Side-chain swaps in a minibinder against a Bacteroidales methyltransferase

A proline in a loop near the target's N-terminus is the landmark of this site, which also takes in a strand with aromatic side chains and helices bearing charged and hydrophobic ones. The target is a methylated-DNA--protein-cysteine methyltransferase from Bacteroidales, possibly one domain of it, and the binder is an 86-residue helical minibinder. Every structure and outcome here comes from computer prediction rather than measurement, so real binding may differ.

Target sequence: MSIFYYSSPVGILEIKSTESHITQLLFKESAKTSSENIPAVMKECIRQLDEYFSGNRKDFTLPLAPEGTTFQCSVWKALQTIPYGQTISYKELAERVEHPKACRAVGTANGRNPIVIIIPCHRVIAANGTLGGYAGGLDIKTILLKLEGIDRF

Starting binder: MSEEDKELEAIYEKIAEKLKELGFSERELKLYRRQVDRIMSLRRELIRDGGKSELIAEQYARAQRNLFVYLKIVIAEHLEKAAKKQ

Co-folded model of the target and the binder:
């Protein structure tokens, strides 16, 4: 397990990986000491985040291994189908995971996303156009959406 | 701290005053100052190292990019709000 503290326009992101897969990317209040010898997958993650925040990358091509229940993993997989610069509602997400009556459970799984930004939970908003929730706070969700060219929500 | 460092810090603080006048919240100003502090810390490391570390140079460029992206988005949001209140 390797750890890297990435400085971003939206704060500190703690990245965790195995030798082959990204397992976590979470907001933190402060950076700690990063691992000395980070694996190639971590270096590639950092490069792709640099490109994303510079406006030069819309899609991530990283091997991901988020840990969760079968239901949680199905939600996180469905999130990855939401294109850059687009949003869907929690109801639409529930439909994509083939549990159209489970909006609350889907919303909870969305909020427990262990790999923020790369698994784009920020692209899910309430049906009435309000932001709903976000693990990093609504000011960060707003910045991410505006970075992607989404000005109405 | 060098004279150049003092001038840069004064410029960043003057910018903070203008951001406050624009309506930045205390949290938004805190995030601004945190990024400035990181930029200044990395700048001092880069000068101390004579510019030899590619890692320090990369981190410095990232910190500058971060501040630019942050300000671009948040300033635009505040200007849009101000224009709607005219």
């Amino acid at each position: 397990m390797s750890i890297f503290y990435y400085s971003s326009p939206v704060g500190i992101l703690e990245i965790k990986s195995t030798e082959s897969h990204i397992t976590q990317l979470l907001f933190k209040e402060s950076a700690k000491t990063s691992s000395e010898n980070i694996p190639a997958v971590m270096k590639e993650c950092i490069r792709q985040l640099d490109e994303y925040f510079s406006g030069n990358r819309k899609d991530f091509t990283l091997p991901l291994a988020p840990e969760g229940t079968t239901f949680q993993c199905s939600v996180w997989k469905a999130l990855q189908t939401i294109p850059y610069g687009q949003t869907i509602s929690y109801k639409e997400l529930a439909e994509r995971v083939e549990h159209p009556k489970a909006c609350r459970a889907v919303g909870t799984a969305n909020g427990r996303n262990p790999i923020v930004i790369i698994i784009p939970c920020h692209r899910v908003i309430a049906a009435n156009g309000t932001l709903g929730g976000y693990a990093g706070g609504l000011d960060i969700k707003t910045i991410l959406l505006k970075l992607e060219g989404i000005d109405r929500f | 701290m060098s004279e150049e460092d003092k001038e840069l810090e004064a410029i960043y603080e003057k910018i903070a005053e203008k951001l406050k006048e624009l309506g930045f919240s205390e949290r938004e100003l805190k995030l601004y100052r945190r990024q400035v502090d990181r930029i200044m810390s990395l700048r001092r490391e880069l000068i101390r190292d004579g510019g030899k570390s590619e890692l320090i140079a990369e981190q410095y460029a990232r910190a500058q990019r971060n501040l630019f992206v942050y300000l671009k988005i948040v300033i635009a949001e505040h200007l849009e709000k101000a224009a709607k209140k005219q």

That proline is the target's P9, and the binder's third helix meets it with N66 and V69. On the same helix, R62 and R65 pair with the target's D50, while Y70, I73, V74 and E77 cover the target's patch of I143, K146 and L147. The second helix contributes R27, R34 and R38. Each variant makes its swaps in the running best, initially the starting binder, and is judged against it.

The first variant combines R27N and R62Y, and the result is a large predicted loss. The binder's R27 forms a salt bridge with the target's D139, and R62 forms one with the target's D50 while resting against Y6. Neither replacement is charged, and the variant cannot be placed reliably on the target. Losing both ion pairs is a plausible cause, though their shares cannot be separated.

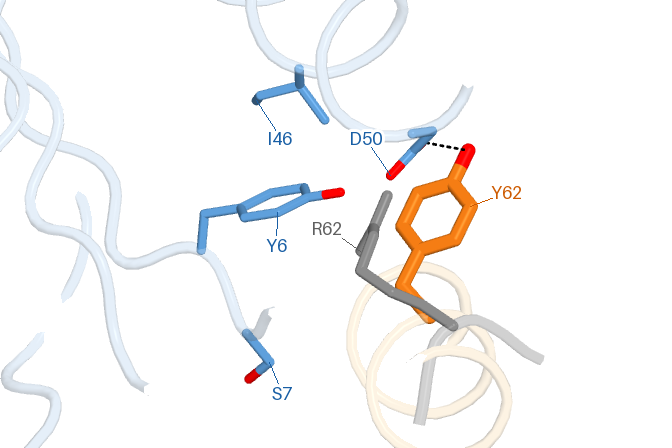
R62Y beside the target's Y6, S7, I46 and D50, with the old side chain in gray, the new one in orange and target residues in blue. The close-ups each come from a single predicted structure, whose polar contacts are dashed; a bond that most other predictions lack is treated as absent in the text.

With R27Y and R34N, the binder is predicted to bind worse. Tyrosine still lies against the target's D139 but cannot form the salt bridge. The shorter N34 gives up arginine's hydrogen bond to the backbone of the target's E29, and the binder's R65 loses hydrogen bonds to the target's Y6 and D50 backbone. Either swap could be responsible.

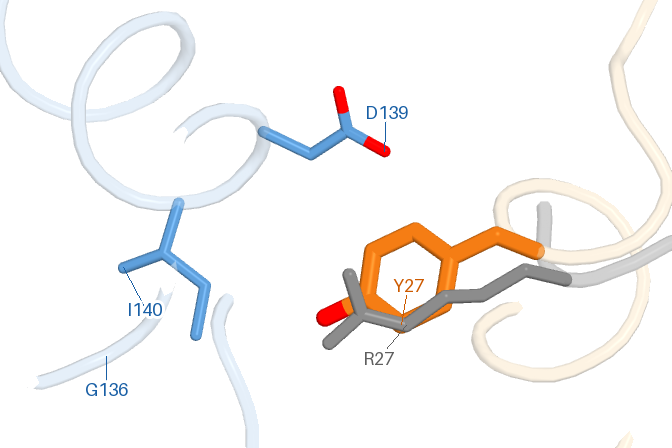
R27Y with the target's G136, D139 and I140.

Q35H, on the second helix, is predicted to be beneficial. Glutamine only grazes the target's P9, whereas histidine sits against it and hydrogen bonds to its backbone. A flat ring with polar nitrogens probably suits this spot because it can engage both the proline's nonpolar surface and its carbonyl. This becomes the running best.

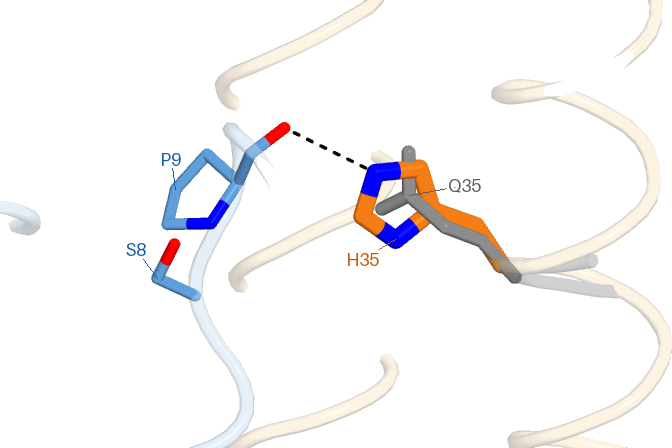
Q35H with the target's S8 and P9.

Adding E28Q and R38N brings a predicted gain. Position 28 has no stable contact before or after, but where R38 merely brushes the target's S7, the compact N38 hydrogen bonds to it. The binder's Q59 also gains contact with the target's F4, and Y70 with P9, although R65 loses hydrogen bonds. A closer fit around S7 is a reasonable inference, but neither swap is tested alone. Both are carried forward.

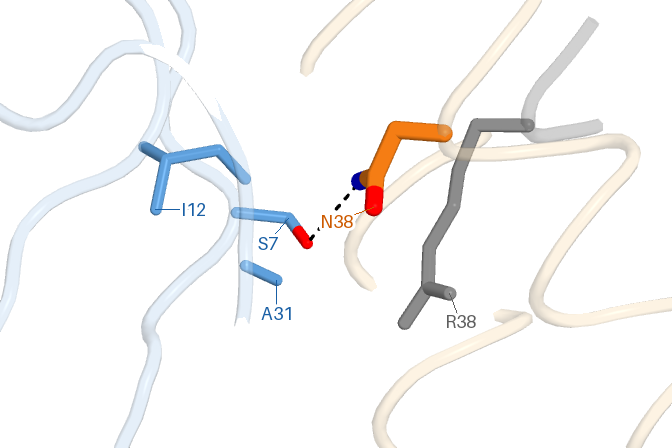
R38N with the target's S7, I12 and A31.

R34H, R62N and Y70M together are predicted to be severely damaging. Position 34 moves from the target's E29 to I12, N62 loses the target's Y6 and D50, and M70 only skims P9 and I143, which tyrosine covered. The binder shifts, and its R27 and R65 lose their salt bridges as well. New hydrogen bonds from its S25 and Q28 to the target's D139 apparently do not compensate, and no single swap can be blamed.

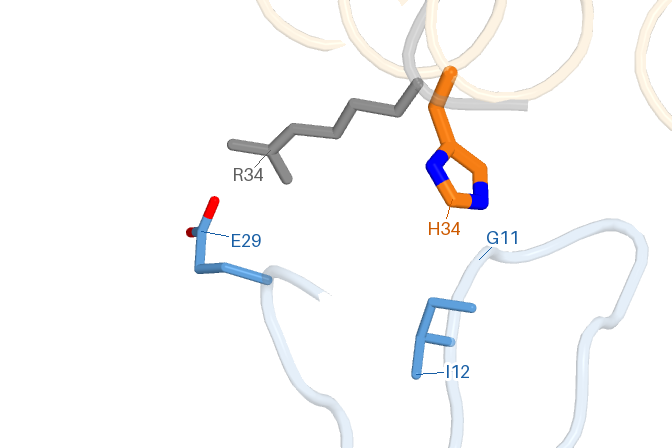
R34H with the target's G11, I12 and E29.

The combination of N66Q, K72Q and E77D is predicted to be neutral. Q66 keeps asparagine's contacts along the target's S7 to P9 and adds a hydrogen bond to Y6. D77 turns a simple contact with the target's K146 into a salt bridge, and position 72 stays off the interface. The binder's R34 gains a salt bridge to the target's E29, but R65 loses its own to D50 and V74 leaves I143. These changes may cancel, and the running best stands.

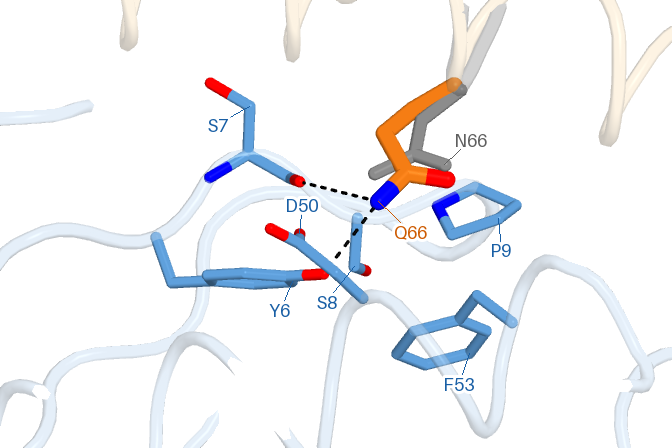
N66Q with the target's Y6, S7, S8, P9, D50 and F53.

A variant carrying R62H and K84Q is predicted to bind far worse. Position 84 has no lasting target contact in either form, which points toward position 62. Histidine still leans on the target's Y6 and adds a hydrogen bond to the S7 backbone, but the salt bridge to D50 is gone, as is the one from the binder's R65. Short and mostly uncharged, histidine seems a poor substitute for arginine here.

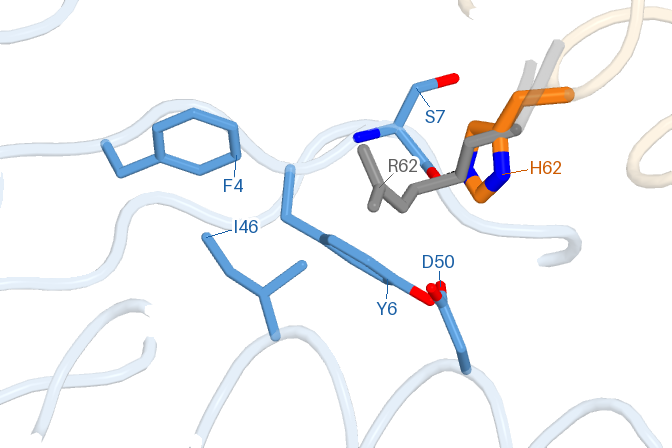
R62H with the target's F4, Y6, S7, I46 and D50.

N66Q by itself is predicted to be tolerated, with no clear change. The longer amide again reaches the target's Y6 while holding the S7 backbone and the adjoining loop. Again the binder's R34 pairs with the target's E29 and R65 loses its salt bridge to D50. An extra hydrogen bond need not improve a design when neighboring contacts rearrange, and N66 stays.

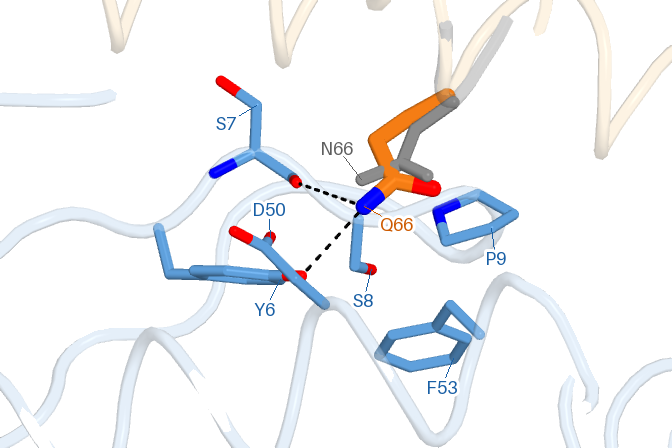
N66Q with the target's Y6, S7, S8, P9, D50 and F53.

For V74L, the prediction is a loss. Valine nestles against the target's I143, but leucine makes no lasting contact, and the binder's I73 and E77 both come away from the target's K146. Leucine is at least as hydrophobic, so shape is the likelier problem: its extra length may keep this end of the helix from seating.

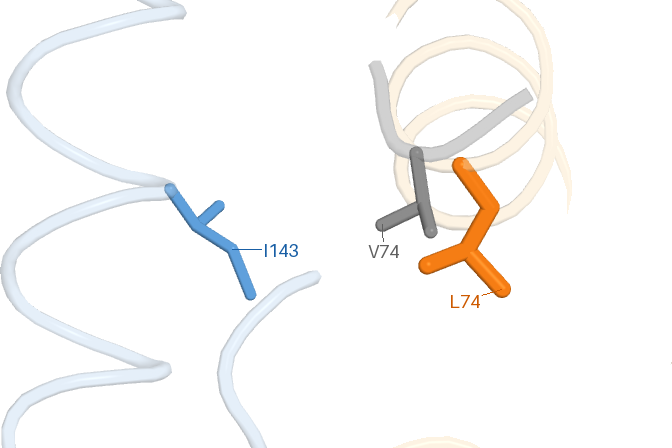
V74L with the target's I143.

Swapping in Q59L, V69A and E77D is predicted to be strongly deleterious. L59 loses the target's F4, A69 still touches P9 with less side chain to offer, and D77 forms a salt bridge with K146. The binder's R62 also leaves the target's Y6, and R65 loses its salt bridge to D50. Since E77D appeared in a neutral variant, the other swaps are the stronger suspects, though neither is isolated.

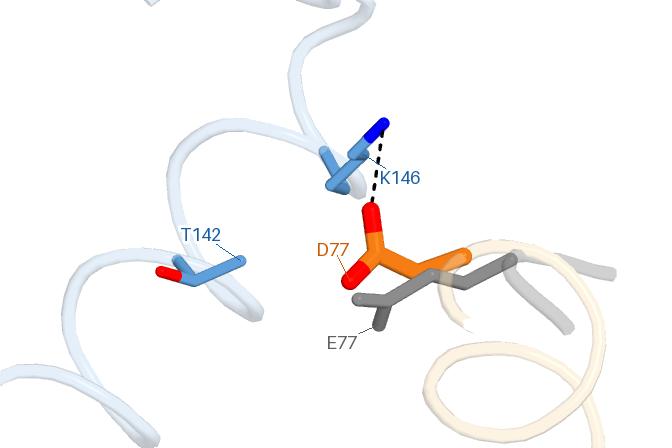
E77D with the target's T142 and K146.

V69E alone produces a large predicted loss. Valine lies against the target's P9, near F53 and L147, and with glutamate there no dependable binding arrangement emerges. The likely reason is that a carboxylate would have to shed water in nonpolar surroundings without a good partner for its charge.

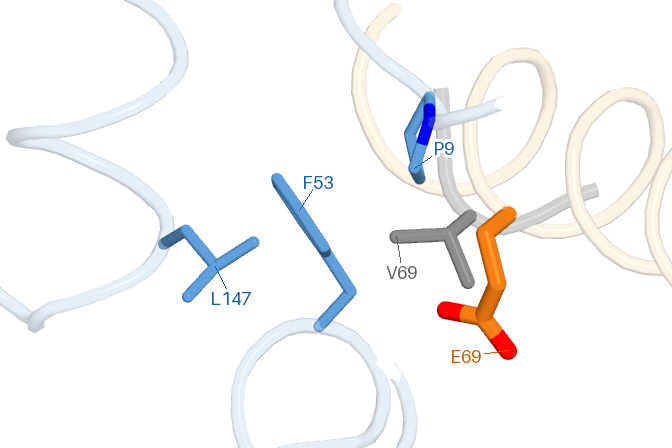
V69E with the target's P9, F53 and L147.

The set L55Y, R62P and K84R is predicted to be highly damaging. Y55 loses leucine's contact with the target's F4, P62 loses the target's Y6 and D50, and position 84 remains out of contact. The binder changes position, with its Q59 leaving F4 and Y70 leaving P9. Proline may distort the helix besides removing the charge, but the tyrosine could contribute too.

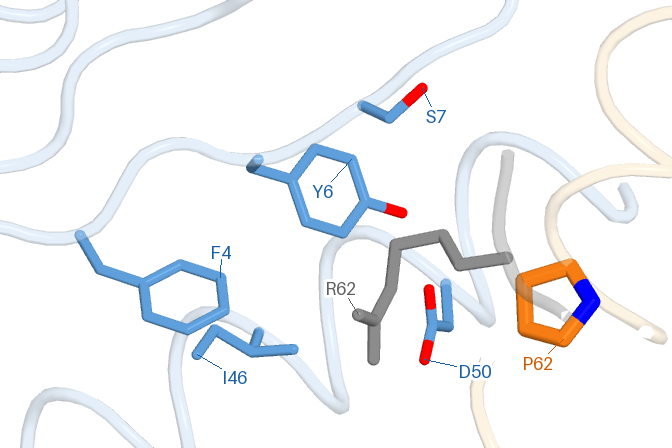
R62P with the target's F4, Y6, S7, I46 and D50.

With only R62L, the binder is predicted to bind much worse. Leucine makes just glancing contact with the target's S7 and D50, replacing neither arginine's salt bridge nor its contact with Y6. The binder's Q59 and Y70 also lose the target's F4 and P9, while R65 and E80 gain polar contacts. This isolates position 62 and suggests that a helix-friendly hydrophobic residue cannot do arginine's job.

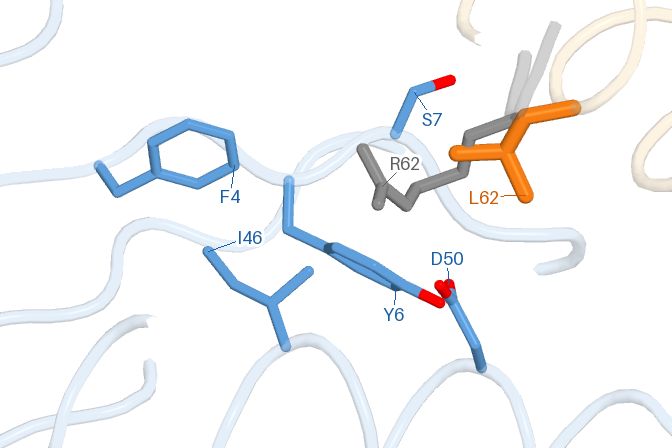
R62L with the target's F4, Y6, S7, I46 and D50.

A63Q is predicted to be deleterious. Alanine hardly reaches the target's S7, and glutamine hydrogen bonds to it, but the binder's N38 loses its own bond to that serine. The binder's Q59 and Y70 slip off the target's F4 and P9, even as R65 gains contacts. The larger side chain seems to compete for a partner that is already taken.

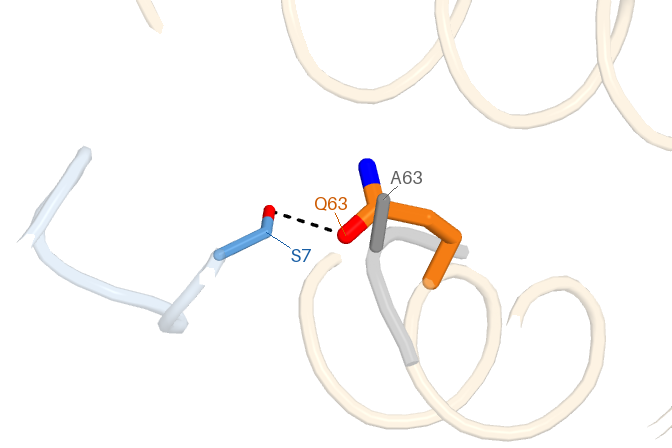
A63Q with the target's S7.

Pairing N38Q with R62L gives a large predicted loss. Q38 preserves the hydrogen bond to the target's S7, but L62 loses Y6 and scarcely meets D50. The binder shifts and its Q59 leaves the target's F4. R62L alone already does comparable damage, so this says little about N38Q beyond its failure to compensate.

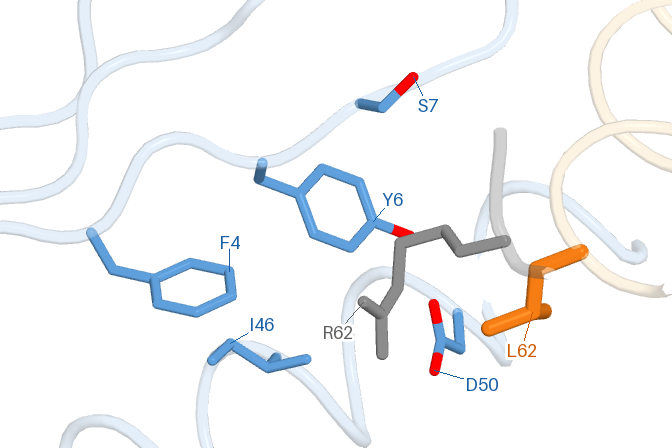
R62L with the target's F4, Y6, S7, I46 and D50.

L55M, Y70M and E77I are together predicted to be advantageous. M55 keeps the contact with the target's F4, and M70 keeps P9 while giving up I143. I77 lies against the target's K146 as glutamate did, and the binder's E80 now forms a salt bridge with that lysine. Isoleucine may suit the lysine's hydrocarbon stem while E80 takes its charged tip, but the credit belongs to the group. All three swaps enter the running best.

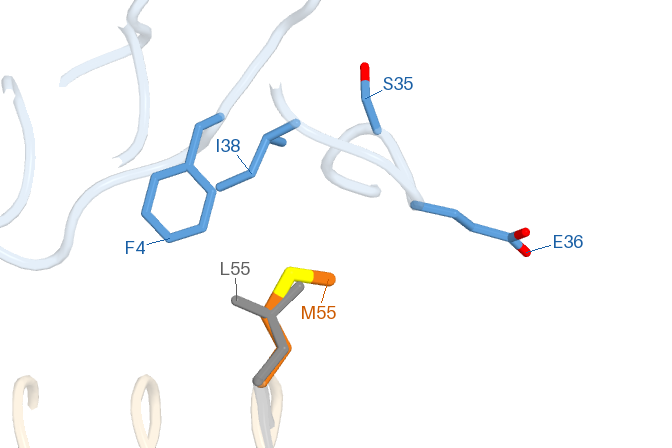
L55M with the target's F4, S35, E36 and I38.

Introducing R27E, I73F and I77L leads to a predicted loss. E27 replaces the salt bridge to the target's D139 with a like charge that hardly makes contact. F73 keeps the target's K146 and L147 but loses I143, while L77 keeps K146 and adds T142. Charge repulsion and a poorly fitting ring are both plausible causes.

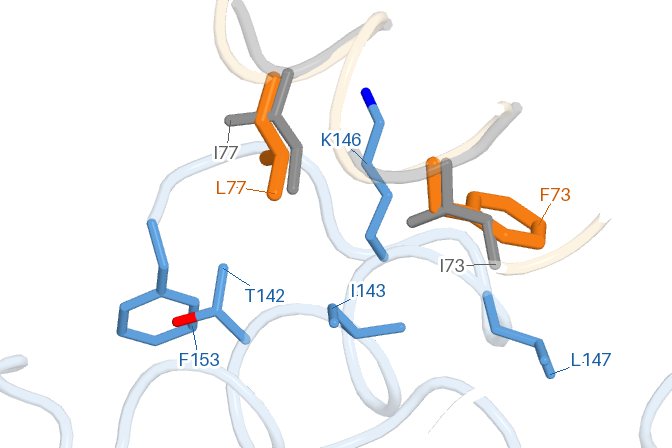
I73F and I77L with the target's T142, I143, K146, L147 and F153.

On its own, R62N is predicted to be very damaging. The short, neutral asparagine holds neither the target's Y6 nor D50. The binder's M55 and Q59 also lose the target's F4, and N38 loses I12, suggesting that arginine helps seat this whole side of the interface.

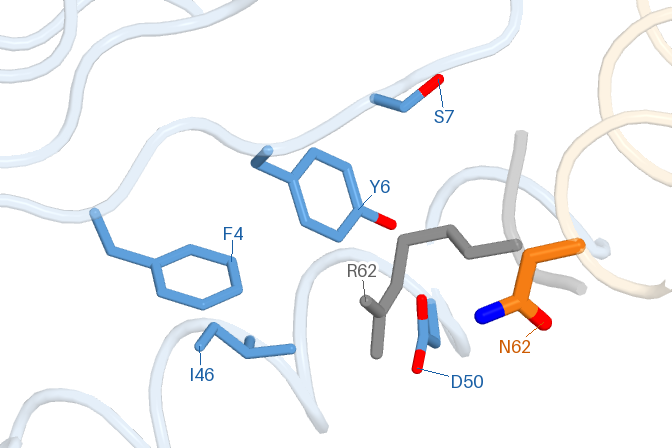
R62N with the target's F4, Y6, S7, I46 and D50.

The best design overall carries E28Q, Q35H, R38N, L55M, Y70M and E77I. It is predicted to bind far better than the start, and its interface is modelled with confidence.

Final binder: MSEEDKELEAIYEKIAEKLKELGFSERQLKLYRRHVDNIMSLRRELIRDGGKSEMIAEQYARAQRNLFVMLKIVIAIHLEKAAKKQ

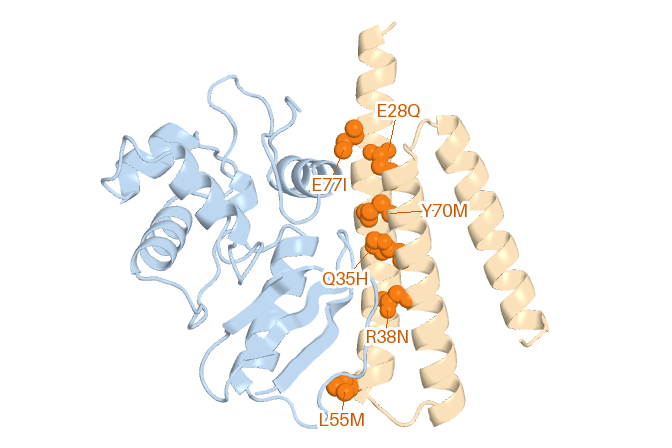
The whole final complex, with the target in pale blue, the binder in pale orange and side chains that differ from the start as orange spheres.

The predictions favor, most clearly, arginine at binder position 62, where it has both the length to lie along the target's Y6 and the charge to pair with D50. Every variant replacing it is predicted to bind far worse. Around the target's P9, they favor histidine at 35, a small hydrophobic residue such as valine at 69, and an amide at 66, either asparagine or glutamine. The target's S7 appears well served by asparagine at 38, with alanine left at 63.

On the target's I143, K146 and L147, the favored arrangement is binder I73, V74 and I77, with E80 meeting the lysine's charge. Binder M55 and Q59 cover the target's F4, M70 adds to the P9 contact, and R27 and Q28 engage D139. Apart from V74, the evidence for these positions comes from grouped swaps or modelled contacts, so it is less firm.

The predictions argue against losing the arginine at 62, placing a negative charge at 69, enlarging 63 or 74, and probably putting an acid opposite the target's D139. A new hydrogen bond or salt bridge is best judged together with the contacts it displaces.